# Mutating a nanobody against a bacterial DUF4446 protein

The target is a bacterial DUF4446 domain-containing protein, shown here as a sequence that may be just one of its domains: MFGIFNKNKKEPENLKEVLAKFDDLKKKFQKISDELEALKKQSKFFTQKVGVLRYNPFSGQGGDQSFTVALLDANSDGVVITSIYSRDGNRVYAKPIKNSGSEYALSSEEKKAIDMAVTS

The starting nanobody, numbered sequentially like the target: QVQLVESGGGLVQAGGTLKLSCAASGSTSDLLRMAWYRQAPGKQRELVASIDSVGTITYADSVKGRFTISKDNAENTLYLRMNSLKPEDTAVYYCKAHIYPRGRIQEYWGQGTQVTVSS

Predicted starting complex, target first:
């Protein structure tokens, strides 16, 4: 670590040594460049789009204690998690999301949370 | 099956005002978001302003304080009031909608309306 901030690097003593060090640096740069490109491709599958909506599904008294969270990658794949608060208890469930859709029927609030995530 | 029709574009001098409209028709029951985008010649299409179904509004930094987005839910019409217009605002302005009609979010675009700001 200190070597990165220290400008007093040892100088190569001859042209052959300089060319060898340059060639080694080129190889290290290519390796780093290849790893960066691989990471960029992999990053499409990282969870990176988040949508959160709080609401009250029962049109009655009380605050917005129910919620839906969408957690999506760059392909809009992931999960939506919904917690419904009611006087009879809480229900928590999740639905898989593929390309912003699901094989399960989505509520209005789940669609809104997914849109928030896709747009984030 | 949503149709978006923009109107209100035209030629205006710098410092002037325009109001754009975008009428949405068709299957609009699952309308999640509407937005204005713009594209100047030789440039990428960019977001200008957006409003979602819960009323959250986003503006591009370049238009904050000058432009106002609003939506009339009864008429399904999106508006953009543009004040203090600059030559840099010259572009084709597009209306976009996010709708959930067939199991995933779909984007719909209008044909665009030209805004030209002369110096």
């Amino acid at each position: 670590m200190f070597g990165i901030f220290n400008k007093n690097k040892k100088e190569p003593e001859n042209l052959k040594e300089v060319l060898a060090k340059f060639d080694d640096l080129k190889k290290k740069f290519q390796k780093i460049s290849d790893e960066l490109e691989a990471l960029k491709k992999q990053s499409k599958f990282f969870t990176q789009k988040v949508g959160v909506l709080r609401y009250n599904p029962f049109s009655g008294q009380g605050g917005d204690q129910s919620f839906t969270v969408a957690l999506l990658d760059a392909n809009s794949d992931g999960v939506v998690i919904t917690s419904i608060y009611s006087r009879d208890g809480n229900r928590v469930y999740a639905k898989p999301i593929k390309n912003s859709g699901s094989e399960y029927a989505l509520s209005s609030e789940e669609k809104k949370a997914i849109d928030m995530a896709v747009t984030s | 099956q949503v149709q978006l029709v923009e109107s209100g574009g035209g030629l205006v001098q710098a410092g002037g005002t325009l109001k754009l409209s975008c009428a949405a028709s068709g299957s609009t029951s699952d309308l999640l978001r509407m937005a204005w985008y713009r594209q100047a010649p030789g440039k990428q299409r960019e977001l200008v302003a957006s409003i979602d179904s819960v009323g959250t509004i986003t503006y591009a930094d370049s238009v904050k304080g000058r432009f106002t987005i609003s939506k009339d839910n009864a008429e399904n019409t999106l508006y953009l009031r543009m004040n203090s217009l600059k030559p840099e605002d010259t572009a084709v302005y597009y209306c976009k909608a996010h709708i959930y009609p067939r199991g995933r979010i779909q984007e719909y675009w209008g044909q665009g309306t030209q805004v030209t700001v002369s110096s």

Every structure and binding outcome below is a computer prediction, with no measurement behind it.

## The CDR3 loop

The first mutant carries Y100D in CDR3, and it is predicted to be strongly deleterious. In the starting design, the ring of Y100 rests against the target's L106 and K111, while with aspartate the model cannot settle on a reliable complex. Although aspartate could in principle pair with the lysine, it probably leaves too little nonpolar surface to cover the leucine and the lysine's carbon chain. The starting design remains the current lead.

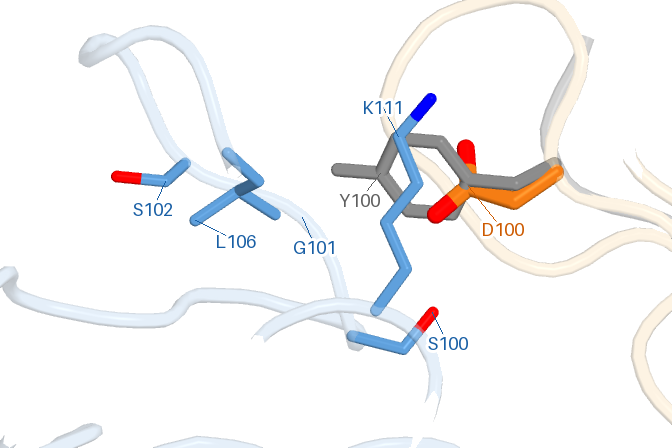
Y100D beside the target's S100, G101, S102, L106 and K111, with the old side chain in gray, the new one in orange and target residues in blue. The close-ups each come from a single predicted structure, whose polar contacts are dashed; the text goes by what most predictions agree on, which may be fewer bonds.

G103R, further along CDR3, comes out ahead in the prediction. The glycine only brushes the target's S100, G101 and S102 loop, and the arginine stays just as peripheral, near G101 and S102. Elsewhere, the binder's Y100 picks up a contact with the target's G101. Replacing a flexible glycine may shift or steady CDR3, though no firm arginine contact accounts for the gain. This mutant becomes the current lead.

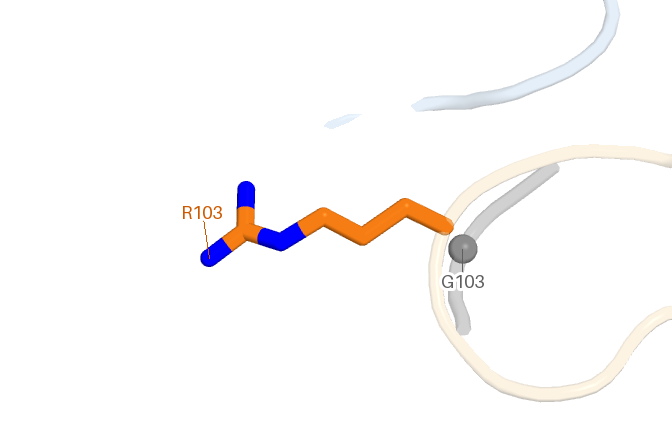
G103R, with no target residue near enough to be drawn.

Adding P101L, also in CDR3, is computed to be favorable. Neither proline nor leucine keeps a lasting contact with the target, so the effect is presumably indirect, perhaps through the backbone freedom that comes with removing a proline. The one new contact is in CDR1, where the binder's D30 now nestles against the target's K111, already its salt bridge partner. The current lead now carries both G103R and P101L.

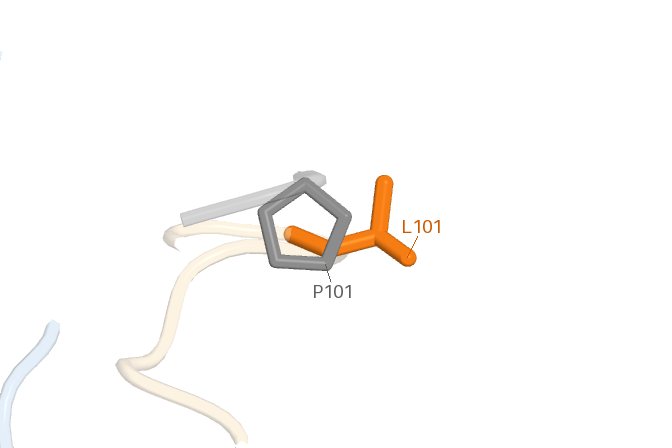
P101L, with no target residue within drawing range.

Y100F is predicted to be neutral. Phenylalanine keeps the tyrosine's contacts with the target's L106 and K111 and lets go of G101. The ring therefore seems to do the useful work, with the hydroxyl dispensable. The current lead keeps its tyrosine.

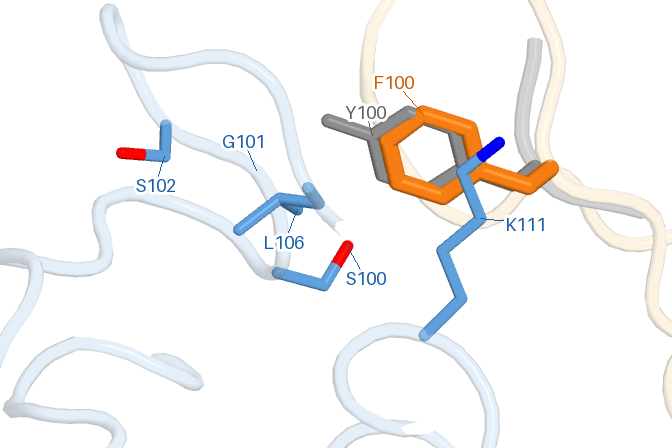
Y100F among the target's S100, G101, S102, L106 and K111.

## CDR1 and the target helix

The CDR1 mutation L32R comes out far behind in the prediction. Leucine lies across K111, K112 and D115 on the target's helix. Arginine still reaches K111 and D115 and adds a hydrogen bond to the backbone of the target's S108, but it loses K112. The binder's D30 and Y100 also give up their recently gained contacts, and CDR3 rearranges its hydrogen bonds. A long, positive side chain is probably a poor substitute for a compact hydrophobic one beside these lysines, so leucine stays.

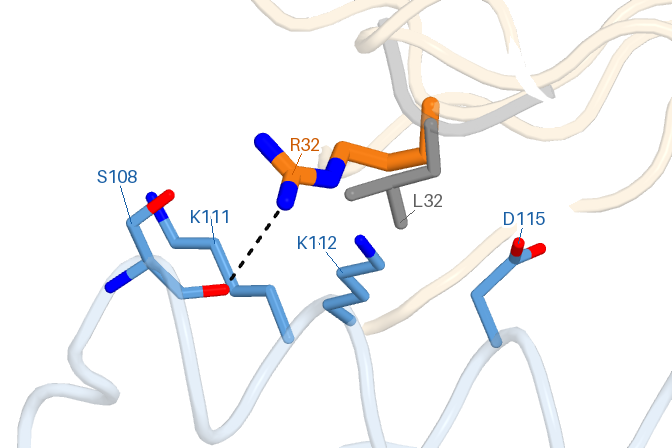
L32R with the target's S108, K111, K112 and D115.

The opposite charge, L32E, is computed to be highly unfavorable. Where leucine sat against the target's K111, K112 and D115, glutamate leaves the model without a trustworthy binding mode. With both charges faring badly, the likely lesson is that this spot needs a nonpolar side chain. Charged target residues have hydrocarbon stems, and a leucine can lie on those without paying to shed water from a charge of its own.

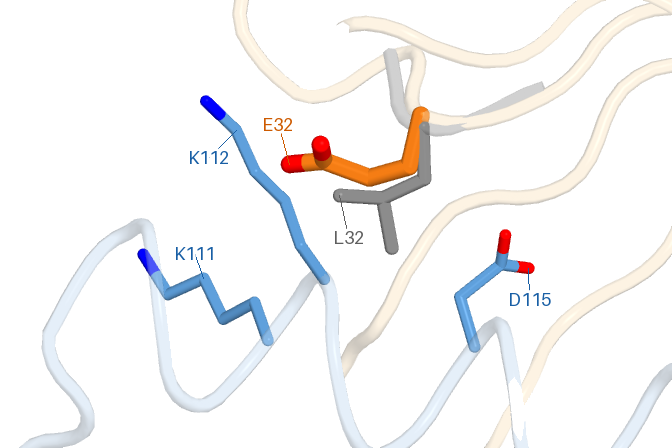
L32E laid onto the earlier design's pose, next to the target's K111, K112 and D115.

Nearby in CDR1, D30E is predicted to be harmless. Glutamate preserves both the salt bridge and the close contact that aspartate makes with the target's K111. In CDR3, R103 gains a hydrogen bond to the backbone of the target's E103, while Y100 slips off the target's G101. The flexible lysine can apparently meet an acid of either length, and with nothing gained overall, D30 is retained.

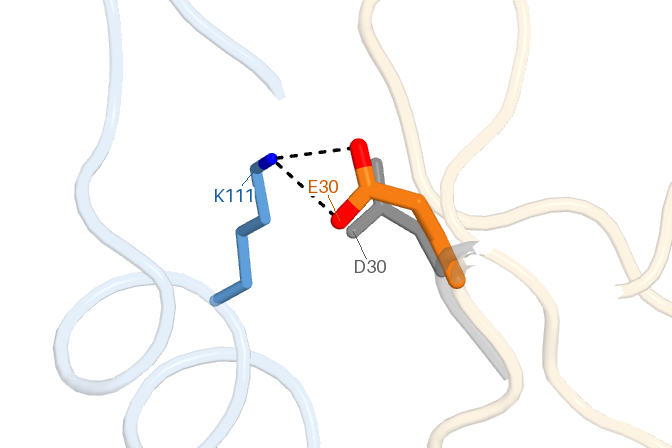
D30E next to the target's K111.

R33N, again in CDR1, is predicted to be harmful. Arginine stretches along the target's D115 and T119, forming a salt bridge with the former and a hydrogen bond with the latter. Asparagine manages only a hydrogen bond to D115. New contacts from the binder's S53 to the target's K112, and from the binder's H98 to D115, do not make up the difference. The shorter, uncharged side chain seems to lack both the reach and the charge this site calls for.

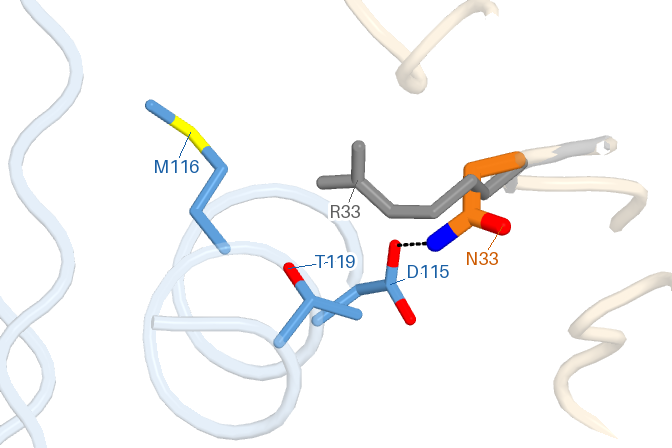
R33N facing the target's D115, M116 and T119.

## The edges of the interface

In CDR2, S53E is computed to be unfavorable. Serine only grazes the target's K112, and glutamate does no more, forming no salt bridge despite the opposite charges. The differences appear elsewhere: the binder's L32 loses the target's K112, Y100 loses the target's G101, and CDR3 reshuffles its hydrogen bonds with the target loop. The larger, charged residue may disturb the seating of its neighbors, but its own contacts do not explain the loss. Serine is kept.

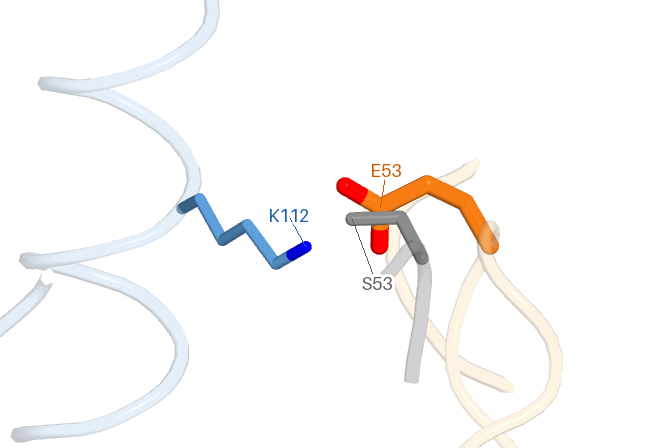
S53E near the target's K112.

Back in CDR3, R104K makes no real difference to the prediction. Lysine leans on the target's N99 just as arginine does. A long, basic side chain of either kind appears to serve here, with no special need for arginine's guanidinium group. The current lead is unchanged.

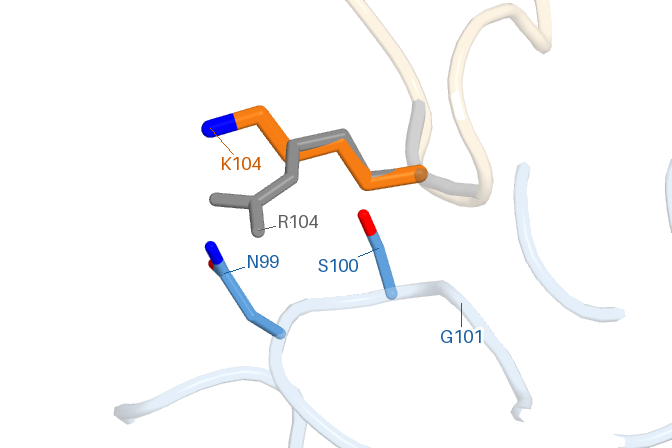
R104K alongside the target's N99, S100 and G101.

D52L, in CDR2, comes out behind in the prediction. Leucine might seem a natural partner for the target's M116, yet it only skims the methionine, as the aspartate did. The contacts offer no explanation for the drop. One possibility is that aspartate helps hold the shape of CDR2, and it stays in place.

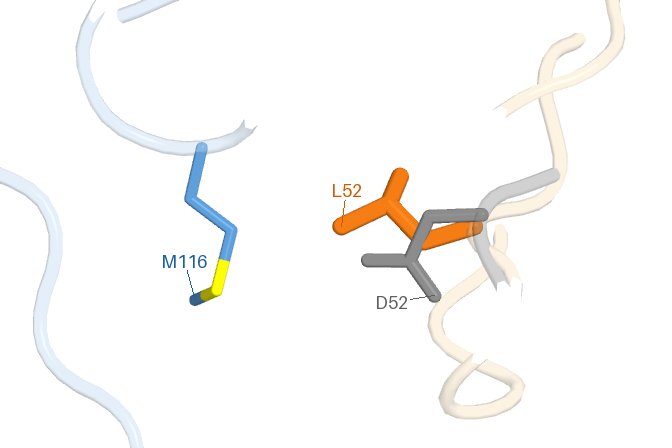
D52L near the target's M116.

## Around the target's D115 and K111

R33Y in CDR1 is predicted to be severely deleterious. In place of arginine's salt bridge to the target's D115 and hydrogen bond to T119, the model finds no dependable arrangement of the complex. Tyrosine is large and can donate a hydrogen bond, but it is rigid and uncharged. Taken with the asparagine mutant, this suggests that neither polarity nor bulk can stand in for a long, flexible, positive side chain.

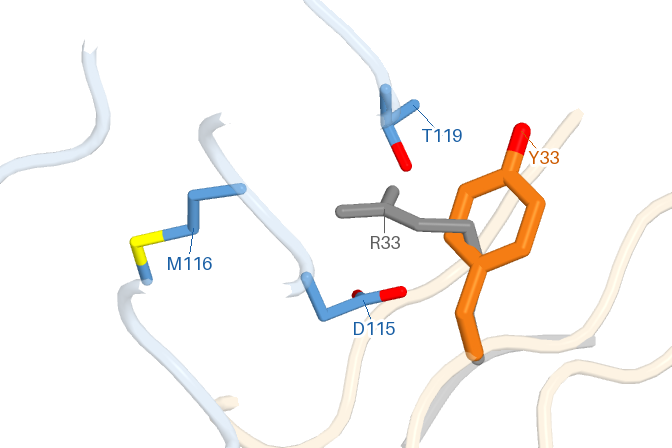
R33Y overlaid on the earlier design's pose, by the target's D115, M116 and T119.

Y100D returns, this time on the current lead with G103R and P101L, and is computed to be very unfavorable. Now there is a modelled complex to inspect. Aspartate does form a salt bridge with the target's K111, but it abandons L106 and G101. In CDR1, D30 fits less snugly against K111 and L32 loses the target's K112, while CDR3 alters its hydrogen bonds. A new charge pair does not appear to repay the loss of the ring's broad contact.

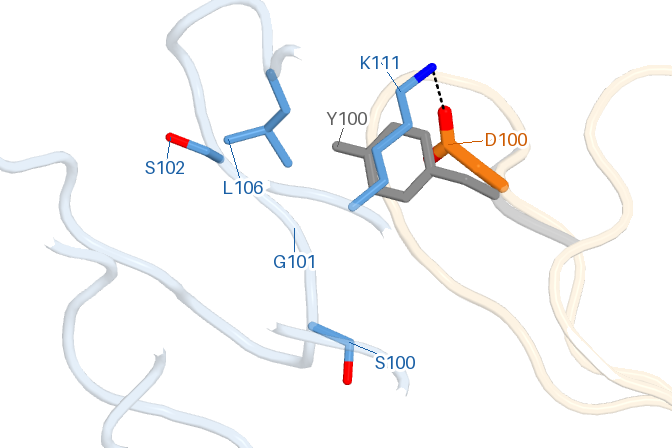
Y100D in the current lead, with the target's S100, G101, S102, L106 and K111.

## CDR3 between the target's loop and helix

With R103K, the predicted effect is neutral. Arginine hovers at the fringe of the target's G101, S102 and E103, whereas lysine forms a salt bridge with E103. That bridge brings no evident benefit, perhaps because exposed charges are already well satisfied by water. The current lead keeps arginine.

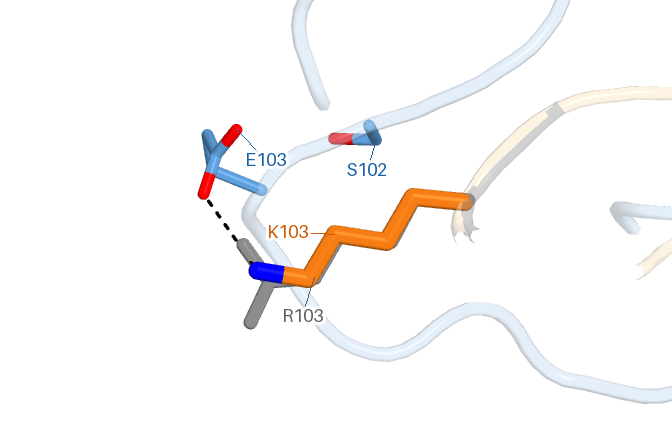
R103K beside the target's S102 and E103.

The mutant carrying I105L comes out level in the prediction. Isoleucine touches the target's S100, I114 and D115, and its backbone hydrogen bonds to S100. Leucine keeps that bond, adds a backbone-to-backbone one with the same serine, and shifts its side chain onto D115 and V118. Trading the target's I114 for V118 looks like an even exchange, suggesting that this hydrophobic patch accepts either shape. Isoleucine stays.

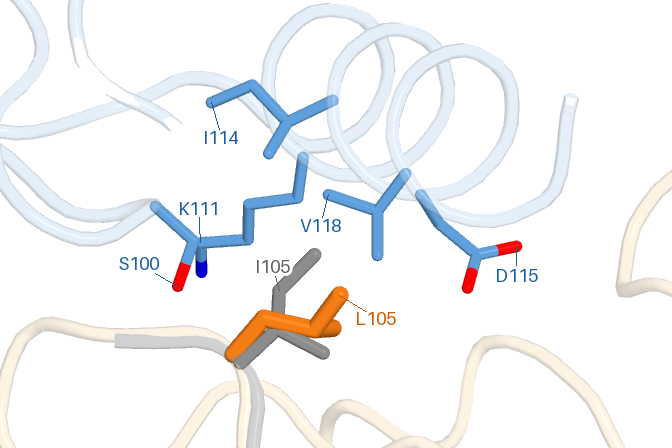
I105L amid the target's S100, K111, I114, D115 and V118.

Y100W is predicted to be harmless, though no improvement. Tryptophan holds the tyrosine's contacts with the target's G101, L106 and K111 and extends to I114. The binder's R104 gains hydrogen bonds to the backbone of the target's K98 and N99, and R103 gains one with S102. Against that, I105 loses its bond to the target's S100, and D30 loosens against K111. The site seems to have room for a larger ring without rewarding it, so tyrosine remains.

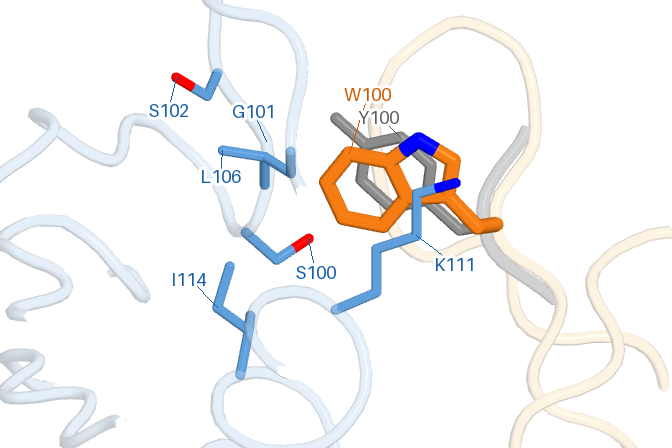
Y100W with the target's S100, G101, S102, L106, K111 and I114.

I105D comes out well behind in the prediction, and by a large margin. Isoleucine's seat against the target's S100, I114 and D115 gives way to a complex the model cannot place with any certainty. Aspartate would put a negative charge against nonpolar surface and close to the target's own acidic D115. That likely explains why it is so costly where leucine is tolerated.

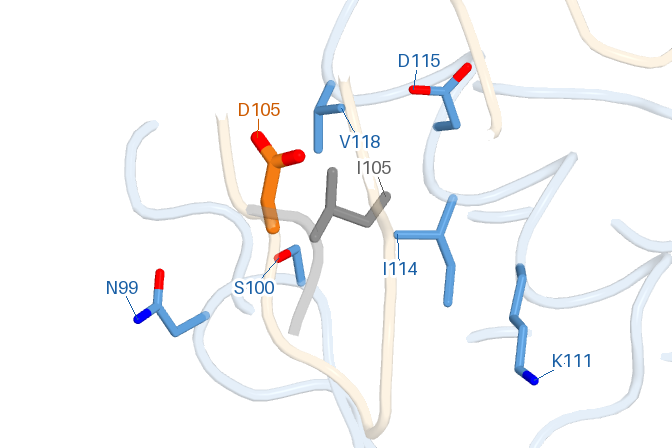
I105D set onto the earlier design's pose, among the target's N99, S100, K111, I114, D115 and V118.

## What this target wants from a binder

The best design overall carries G103R and P101L, and it comes out far ahead of the start in the prediction, with a confidently modelled interface.

Its sequence is: QVQLVESGGGLVQAGGTLKLSCAASGSTSDLLRMAWYRQAPGKQRELVASIDSVGTITYADSVKGRFTISKDNAENTLYLRMNSLKPEDTAVYYCKAHIYLRRRIQEYWGQGTQVTVSS

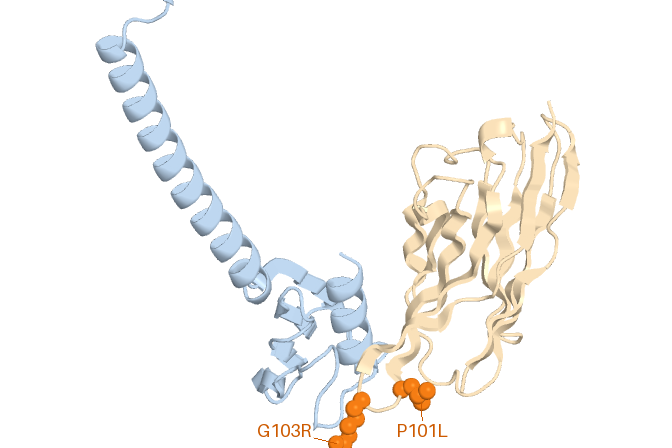
The final complex, with the target in pale blue, the binder in pale orange and the side chains that differ from the start as orange spheres.

The predictions favor a binder that covers the target's helix from K111 to T119 while CDR3 lies along the loop around N99 to G101. Binder positions 32, 33, 100 and 105 appear to carry the interface. Position 32 prefers leucine over either charge, resting on the target's K111, K112 and D115. Position 33 prefers arginine, which spans the target's D115 and T119. Position 100 wants an aromatic ring against the target's L106 and K111, with tyrosine, phenylalanine and tryptophan about equal. Position 105 wants a branched hydrophobic residue, isoleucine or leucine, near the target's I114 and V118.

Around this core, the predictions accept either acid at binder position 30, and arginine or lysine at 103 and 104. They favor arginine over glycine at 103 and leucine over proline at 101, although neither makes a firm target contact. The binder's H98 and V54 meet the target's D115 and K112 respectively, but neither is tested by mutation.

The changes to avoid, according to the predictions, are a charge at binder position 32, aspartate at 100 or 105, asparagine or tyrosine at 33, and D52L or S53E in CDR2. Although this target surface is rich in charged residues, keeping its nonpolar parts covered is predicted to matter more than adding another salt bridge.